# Designing a minibinder for MarR

The target is the multiple antibiotic resistance protein MarR, from Paracoccaceae.

Target sequence: MSSPPIPDESLGFLLTDATRAIRRRFEQRATELGLSSAQWRVLVHLLRRGPLSQARLAEFLEIEPISVSRLVDRMQEAGWVEREPDPNDRRVKRVVAKRKAHAAFENARQIADDLYEQALAGLPPGALDTLTDALRRIIINLSDSPEAQDDR

Starting binder: MSIVEEVFEELYERMLEEFEKNDGIVSKEEIVKVFNKLVREKDLEDEEVDKLLYYMMSLLDDFSDFNGGSGLVELEVFEYFFKKAMEDIRADQ

The predicted pose of the binder on its target:
């Protein structure tokens, strides 16, 4: 595979690369919980949003419904999820995270804490505060809030 | 070379043709369409499909994070993150 030169250090690429590196390491560690990385992504949506139809999962994951069905089948076999009729429309099945999945999500918080400790290793004193302030300023500058614009 | 790596190599080649036809810009939907076609053609085991889906979802996240969700991907952006995905695929083998 051959590719043209890409600008090395634009802010957009750096922010995306940093997010990508954190996400990748987190998802690698999450397999320690007994899920494939793809299965973990399904679980995260269910835990954040509650029960979802497979069609809604496919929309969020941006993959085909048949691919979601395959992932959910394996997750159900392993005890992570179950399918149940939607109480408001019996023709619709929704995927529901089971107790095993909720317990794994709690363990994921410790993984996240450890990961950020690793990610920030080697930064000089005060660098994290400076970084945090800069990121918050970017968020404020691009916010629709009148208060943020007034605080400049 | 793993089947995951082979499928992604082929995805790259097909996507270069799509970018050429579209003046260097394609939609995320078109990338997903080509990917899905490749997966169907290969008749893969479930574990292999799970890995392919993971790397595709990760790549789609990269595009969305970079472009703010516009749904359009420029060739430069595609190649940058595709290279990262291939590095991950090779490292994970």
């Amino acid at each position: 595979m051959s590719s043209p030169p890409i600008p090395d250090e634009s802010l957009g690429f750096l922010l995306t690369d940093a997010t990508r590196a954190i996400r990748r390491r987190f998802e690698q560690r999450a397999t320690e919980l007994g899920l494939s990385s793809a299965q973990w992504r399904v679980l995260v949506h269910l835990l954040r949003r509650g029960p979802l139809s497979q069609a809604r999962l496919a929309e969020f994951l941006e993959i085909e419904p048949i691919s979601v069905s395959r992932l959910v089948d394996r997750m159900q076999e392993a005890g992570w999820v179950e399918r149940e009729p939607d109480p408001n429309d019996r023709r619709v099945k929704r995927v529901v995270a089971k107790r095993k999945a909720h317990a794994a999500f709690e363990n994921a918080r410790q993984i996240a804490d450890d990961l950020y400790e690793q990610a920030l290793a080697g930064l000089p004193p005060g660098a994290l505060d400076t970084l945090t302030d800069a990121l918050r300023r970017i968020i404020i500058n691009l916010s629709d809030s009148p208060e943020a614009q007034d605080d400049r | 070379m793993s089947i995951v790596e082979e499928v992604f190599e082929e995805l790259y080649e097909r996507m270069l043709e799509e970018f050429e036809k579209n003046d260097g810009i394609v939609s995320k939907e078109e990338i997903v369409k080509v990917f899905n076609k490749l997966v169907r053609e290969k008749d893969l085991e479930d574990e292999e499909v799970d890995k392919l889906l993971y790397y595709m979802m990760s790549l789609l996240d990269d595009f969305s994070d970079f472009n703010g969700g516009s749904g359009l991907v420029e060739l430069e952006v595609f190649e940058y993150f595709f290279k990262k995905a291939m590095e991950d695929i090779r490292a994970d083998q």

Nothing here is measured in a lab: both the structures and the effects of the mutations are computed predictions.

## The contact faces of helices 3 and 4

Q: What happens with the binder mutations Met57 to Tyr, Ser58 to Trp and Lys84 to Arg? In helix 3, Met57 rests against MarR's Ala38, Arg41, Leu61 and Ile63, while Ser58 only grazes the target. Lys84, in helix 4, meets MarR's Arg20.

A: The set is computed to be unfavorable, so the starting design remains the incumbent, the best so far. Tyr57 keeps the same neighbors, Trp58 reaches MarR's Arg23, Arg24 and Glu27, and Arg84 pairs with its Asp17 but sits near its positive Arg20. Added bulk or charge repulsion may outweigh the gains.

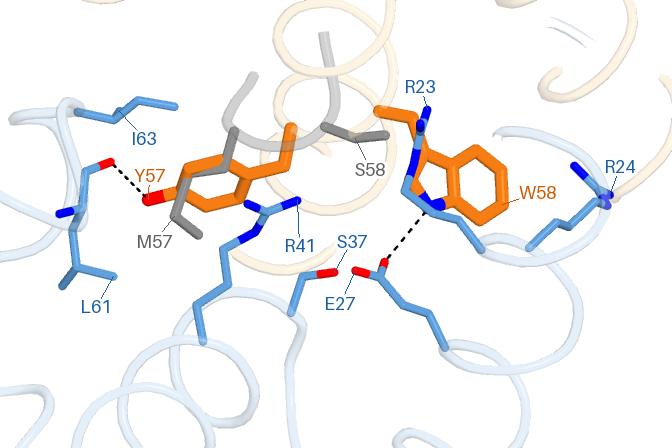
Met57 to Tyr and Ser58 to Trp near MarR's Arg23, Glu27, Arg41 and Leu61, with old side chains gray, new ones orange and target residues blue. Each close-up shows one of several predicted models, with close polar atoms joined by dashes; the discussion ignores those that don't recur across predictions.

Q: How about Glu45 to Lys, Asp62 to His, Glu79 to Arg and Phe82 to Trp? Only Asp62 has steady target contacts, forming salt bridges with MarR's Arg20 and Arg23.

A: These mutations are expected to hurt badly, and no reliable binding arrangement emerges. Removing three acids while adding two bases plausibly suits this arginine-rich site poorly.

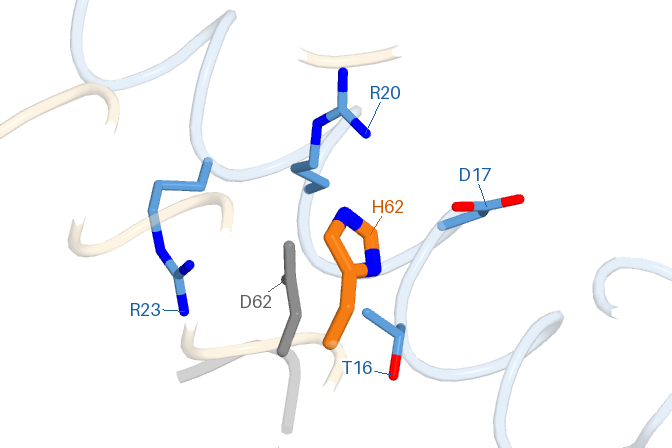
Asp62 to His beside MarR's Arg20 and Arg23.

Q: What follows from Lys28 to Ser, Tyr54 to Asp and Phe81 to Tyr? Lys28 pairs with MarR's Glu62, Tyr54 touches its Glu27, Ser37 and Ala38, and Phe81 lies on its Phe13 and Thr16.

A: The combination is computed to be unfavorable. Tyr81 adds a hydrogen bond to MarR's Asp17, but Ser28 loses the salt bridge and Asp54 no longer reaches MarR's Glu27. Those losses may dominate.

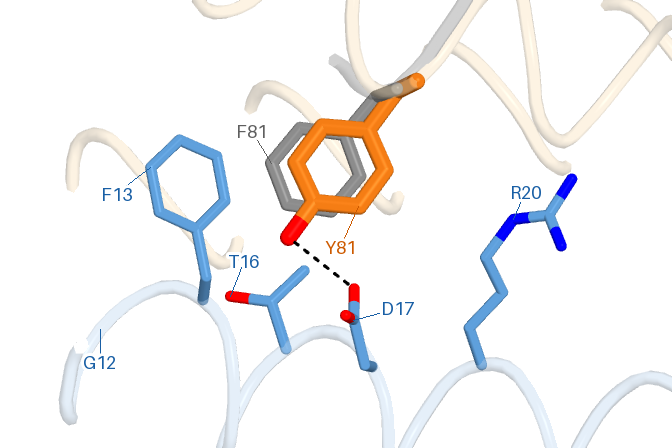
Phe81 to Tyr among MarR's Phe13, Thr16, Asp17 and Arg20.

Q: And Glu9 to Val, Asp46 to Ser, Glu79 to Asn and Met86 to Tyr? Asp46 pairs with MarR's Arg70 and touches its Arg74; the others have no lasting target contact.

A: This design is computed to be strongly unfavorable, with a placement too uncertain to interpret. Again three acids disappear, which suggests that negative charge matters.

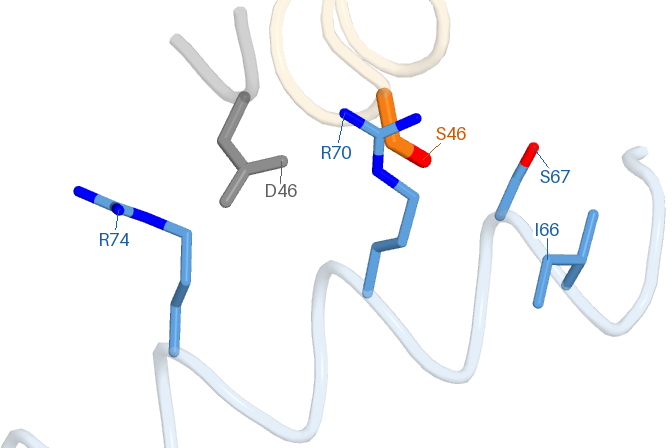
Asp46 to Ser, overlaid on the incumbent's pose, near MarR's Arg70 and Arg74.

Q: What does Glu76 to Tyr do alone? This helix 4 glutamate touches MarR's Ile6.

A: It is expected to help, and the Tyr76 design becomes the incumbent. The ring settles against MarR's Phe13, probably covering that nonpolar surface better than a carboxylate can.

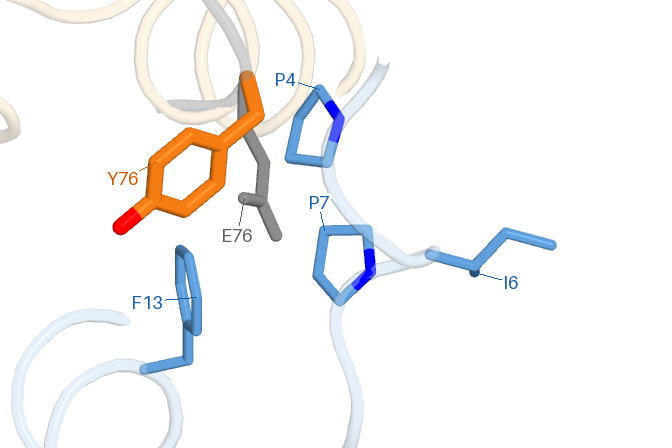
Glu76 to Tyr with MarR's Pro4, Ile6, Pro7 and Phe13.

## The two ends of helix 3 and their surroundings

Q: How does a design fare with Asn36 to Lys, Val49 to Glu, Asp65 to Ser and Phe66 to Gln? Asn36 hydrogen-bonds to MarR's Glu64, Val49 touches its Arg70, Asp65 pairs with its Arg23, and Phe66 covers its Gly12 and Phe13.

A: Together they are expected to hurt. Lys36 and Glu49 form salt bridges, and Ser65 and Gln66 hydrogen-bond to MarR's Thr16, but binder positions 46, 65 and 84 lose salt bridges. Giving up the ring at 66 may also be costly.

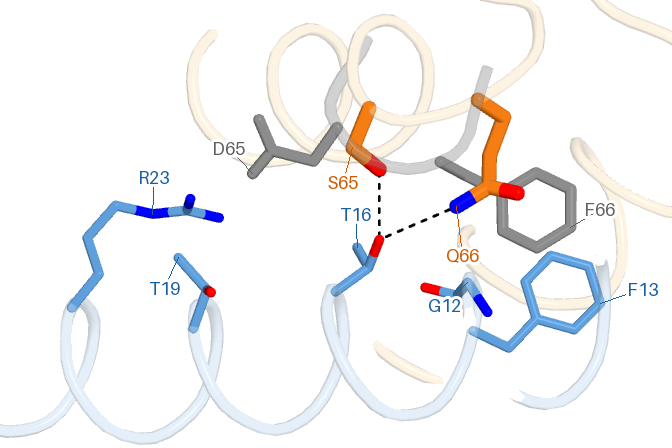
Phe66 to Gln and Asp65 to Ser near MarR's Gly12, Phe13, Thr16 and Arg23.

Q: What of Val4 to Ile, Asp50 to Glu, Phe66 to Tyr and Phe81 to Tyr? Val4 has no steady target partner, Asp50 meets MarR's Leu71 and Arg74, and both phenylalanines touch its Phe13.

A: The result is computed to be unfavorable. Glu50 adds hydrogen bonds to MarR's Ser36 and Gln39, and Tyr66 keeps the old contacts. However, Tyr81 leaves MarR's Thr16 and the binder's Lys84 loses its bridge to MarR's Asp17, possibly offsetting the gains.

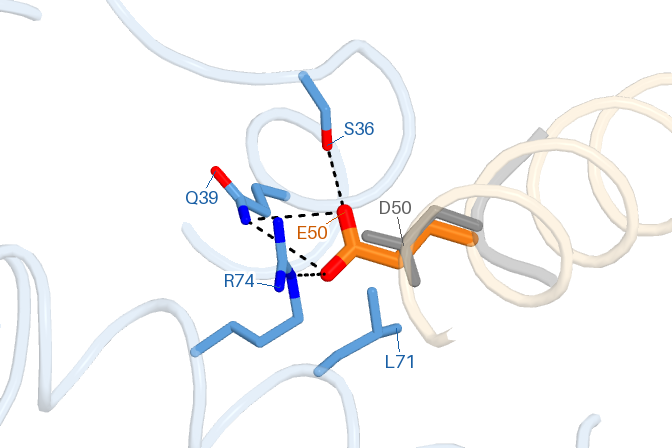
Asp50 to Glu among MarR's Ser36, Gln39, Leu71 and Arg74.

Q: What if the only mutation is Val49 to Glu, where valine leans on MarR's Arg70?

A: It is computed to be about neutral and is not kept. Glu49 bridges to MarR's Arg70 and Arg74, but the binder's Asp46 loses its bridge to that same Arg70. One acid seems to substitute for another.

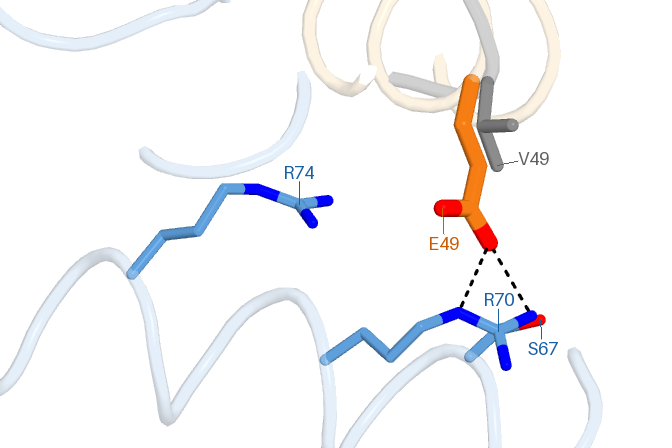
Val49 to Glu facing MarR's Arg70 and Arg74.

Q: Where do Leu11 to Phe, Asp65 to Asn and Tyr76 to Glu lead? Leu11 makes no steady target contact, Asp65 pairs with MarR's Arg23, and Tyr76 rests on its Phe13.

A: They are expected to hurt. Asn65 and Glu76 only brush the target, and undoing the helpful tyrosine likely explains part of the decline.

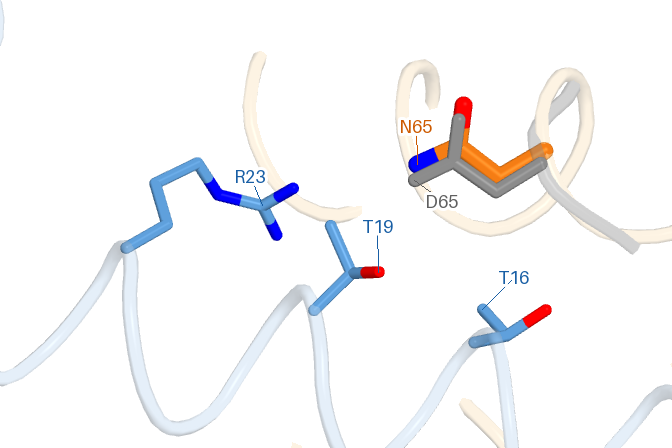
Asp65 to Asn near MarR's Thr16, Thr19 and Arg23.

Q: What comes of Val49 to Ala, Phe81 to His and Asp92 to Leu? Val49 touches MarR's Arg70, Phe81 covers its Phe13 and Thr16, and Asp92 pairs with its Arg24.

A: The trio is computed to be highly unfavorable, leaving no trustworthy picture of the complex. A more polar ring at 81 and a missing acid at 92 are plausible causes.

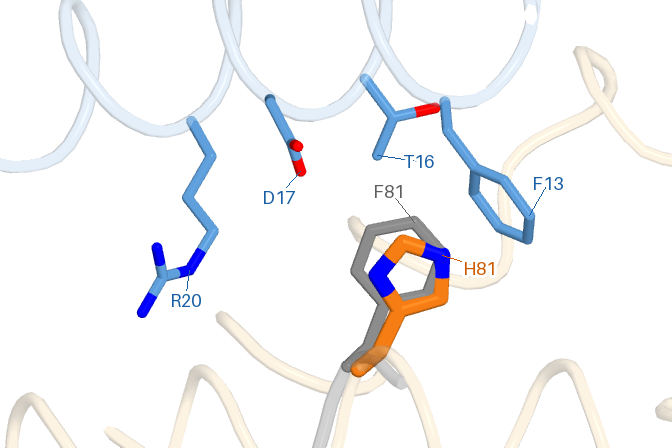
Phe81 to His beside MarR's Phe13 and Thr16.

Q: How do Val49 to Glu, Met56 to Gln and Phe66 to Tyr combine? Val49 meets MarR's Arg70, Met56 has no regular target partner, and Phe66 lies over MarR's Gly12 and Phe13.

A: They are computed to be favorable, and all three enter the incumbent. Glu49 again bridges to MarR's Arg70 and Arg74, Gln56 hydrogen-bonds to the backbone of its Glu62, and Tyr66 preserves the ring contacts. The binder's Asp50 also gains hydrogen bonds to MarR's Ser36 and Gln39. Since Glu49 alone is neutral, Gln56 is an appealing explanation, but no design isolates it.

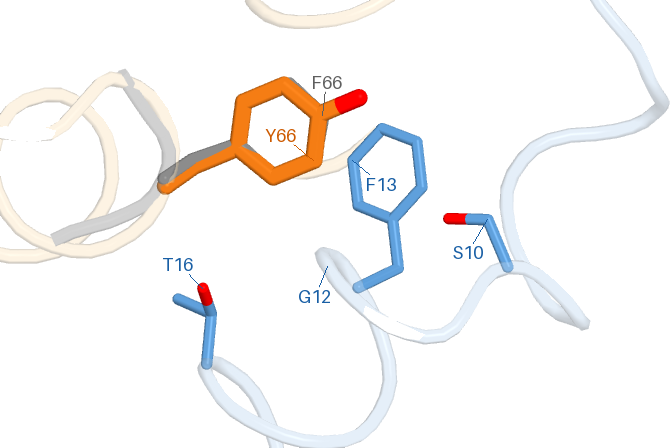
Phe66 to Tyr against MarR's Gly12 and Phe13.

## The patch around MarR's Phe13

Q: What is the effect of Glu30 to Ile, Phe35 to Leu, Asp65 to Asn and Phe81 to Tyr? The first two lack steady target contacts, Asp65 pairs with MarR's Arg23, and Phe81 touches its Phe13 and Thr16.

A: This set is expected to help, and all four carry forward. Asn65 gives up the salt bridge, while Tyr81 keeps the ring contacts, reaches MarR's Arg20 and hydrogen-bonds to its Asp17. That bond may contribute, although Tyr81 also appears in two unfavorable designs, so the accompanying mutations seem to matter.

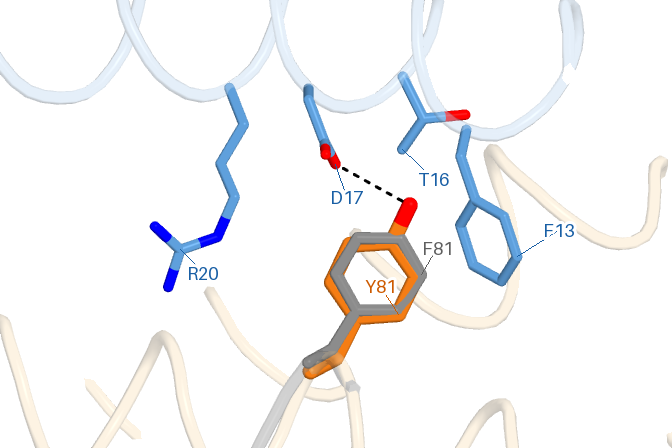
Phe81 to Tyr with MarR's Phe13, Thr16, Asp17 and Arg20.

Q: What about Ile3 to Leu, Glu49 to Val, Tyr76 to Glu and Tyr81 to Phe? Ile3 has no steady target contact. Glu49 pairs with MarR's Arg70 and Arg74, Tyr76 now covers its Pro4, Pro5 and Phe13, and Tyr81 bonds to its Asp17.

A: The mutations are expected to hurt greatly. The salt bridges at 49, the ring packing at 76 and the hydrogen bond at 81 all vanish, suggesting that they matter collectively.

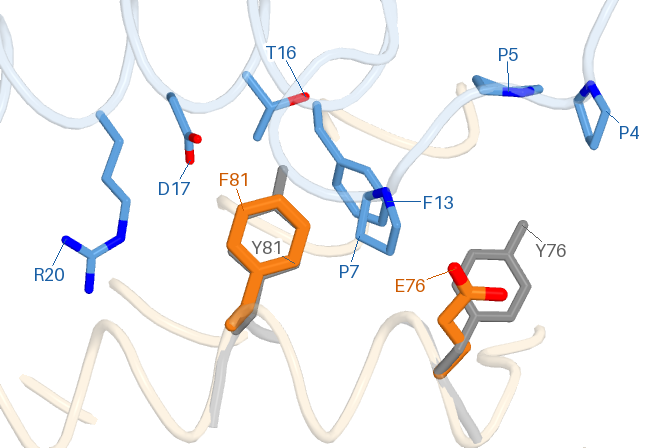
Tyr81 to Phe and Tyr76 to Glu near MarR's Pro4, Pro5, Phe13 and Asp17.

## The rim and the scaffold behind the interface

Q: What happens with Asn22 to His, Asp23 to Gly and Ala85 to Ser? Ala85 skims MarR's Arg20, and the other two have no lasting target contact.

A: Little change is predicted, and the incumbent stays. Ser85 likewise only skims that arginine, and the others gain no partners, which fits the outcome.

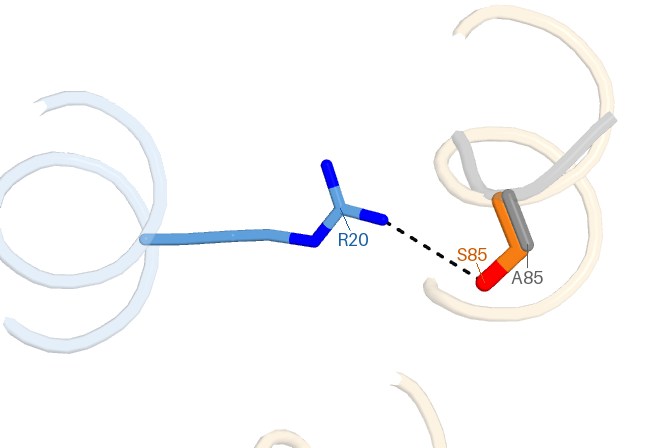
Ala85 to Ser beside MarR's Arg20.

Q: What does Phe8 to Trp do, at a helix 1 position without steady target contact?

A: It is computed to be unfavorable. Trp8 does not engage MarR either, and the small contact shifts elsewhere do not clearly explain the result.

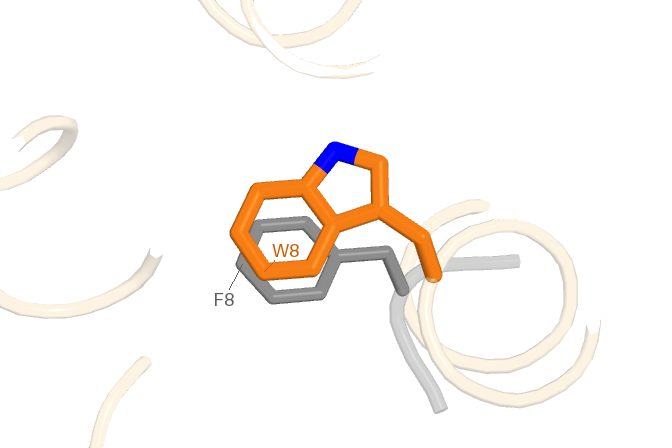
Phe8 to Trp, with no target residue close enough to draw.

Q: And if Phe8 to Trp comes with Asp43 to Glu and Ala85 to Ser? Phe8 and the loop residue Asp43 lack steady target partners, while Ala85 grazes MarR's Arg20.

A: The design is computed to be roughly level with the incumbent, which is retained. The contacts at these positions are unchanged and do not reveal why Trp8 is tolerated here.

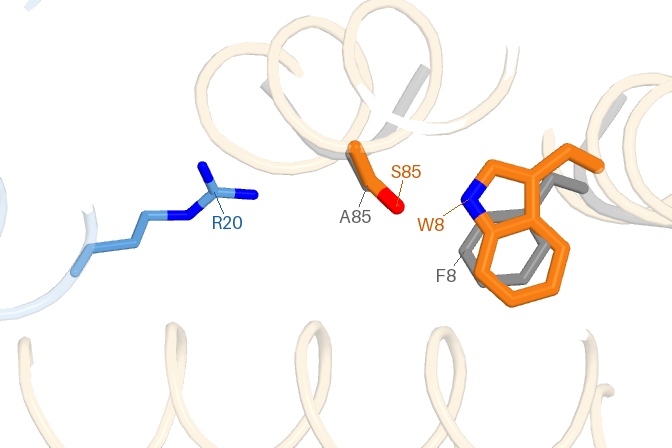
Ala85 to Ser and Phe8 to Trp, shown with MarR's Arg20.

## The whole interface

The best design is predicted to be far more favorable than the start. It carries Glu30 to Ile, Phe35 to Leu, Val49 to Glu, Met56 to Gln, Asp65 to Asn, Phe66 to Tyr, Glu76 to Tyr and Phe81 to Tyr.

Final binder: MSIVEEVFEELYERMLEEFEKNDGIVSKEIIVKVLNKLVREKDLEDEEEDKLLYYQMSLLDDFSNYNGGSGLVELYVFEYYFKKAMEDIRADQ

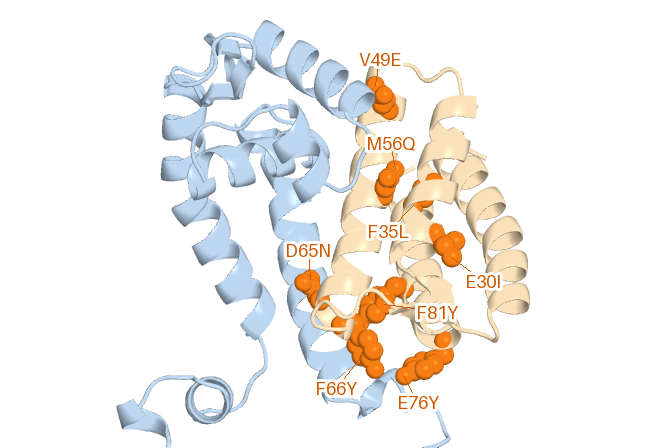
The final complex, with MarR pale blue, the binder pale orange and side chains that differ from the start as orange spheres.

The predictions favor aromatic rings at binder positions 66, 76, 80 and 81, gathered around MarR's Phe13, with Tyr80 and Tyr81 also hydrogen-bonding to its Asp17. Tyr76 has the clearest support, because it is expected to help on its own.

They also favor acids facing the target's arginines: Asp46, Glu49 and Asp50 toward MarR's Arg70 and Arg74, and Asp61, Asp62, Asp88 and Asp92 toward its Arg20, Arg23, Arg24 and Arg41. Between these groups, the binder's Leu53, Tyr54 and Met57 supply packing and Gln56 reaches the target backbone. In helix 2, the basic Lys28 and Arg40 meet MarR's Glu62 and Glu64.

The predictions argue against removing several acids at once, putting strongly polar side chains in the aromatic cluster and, less certainly, adding bulk at binder positions 57 and 58. A new salt bridge that merely displaces an existing one is expected to add little.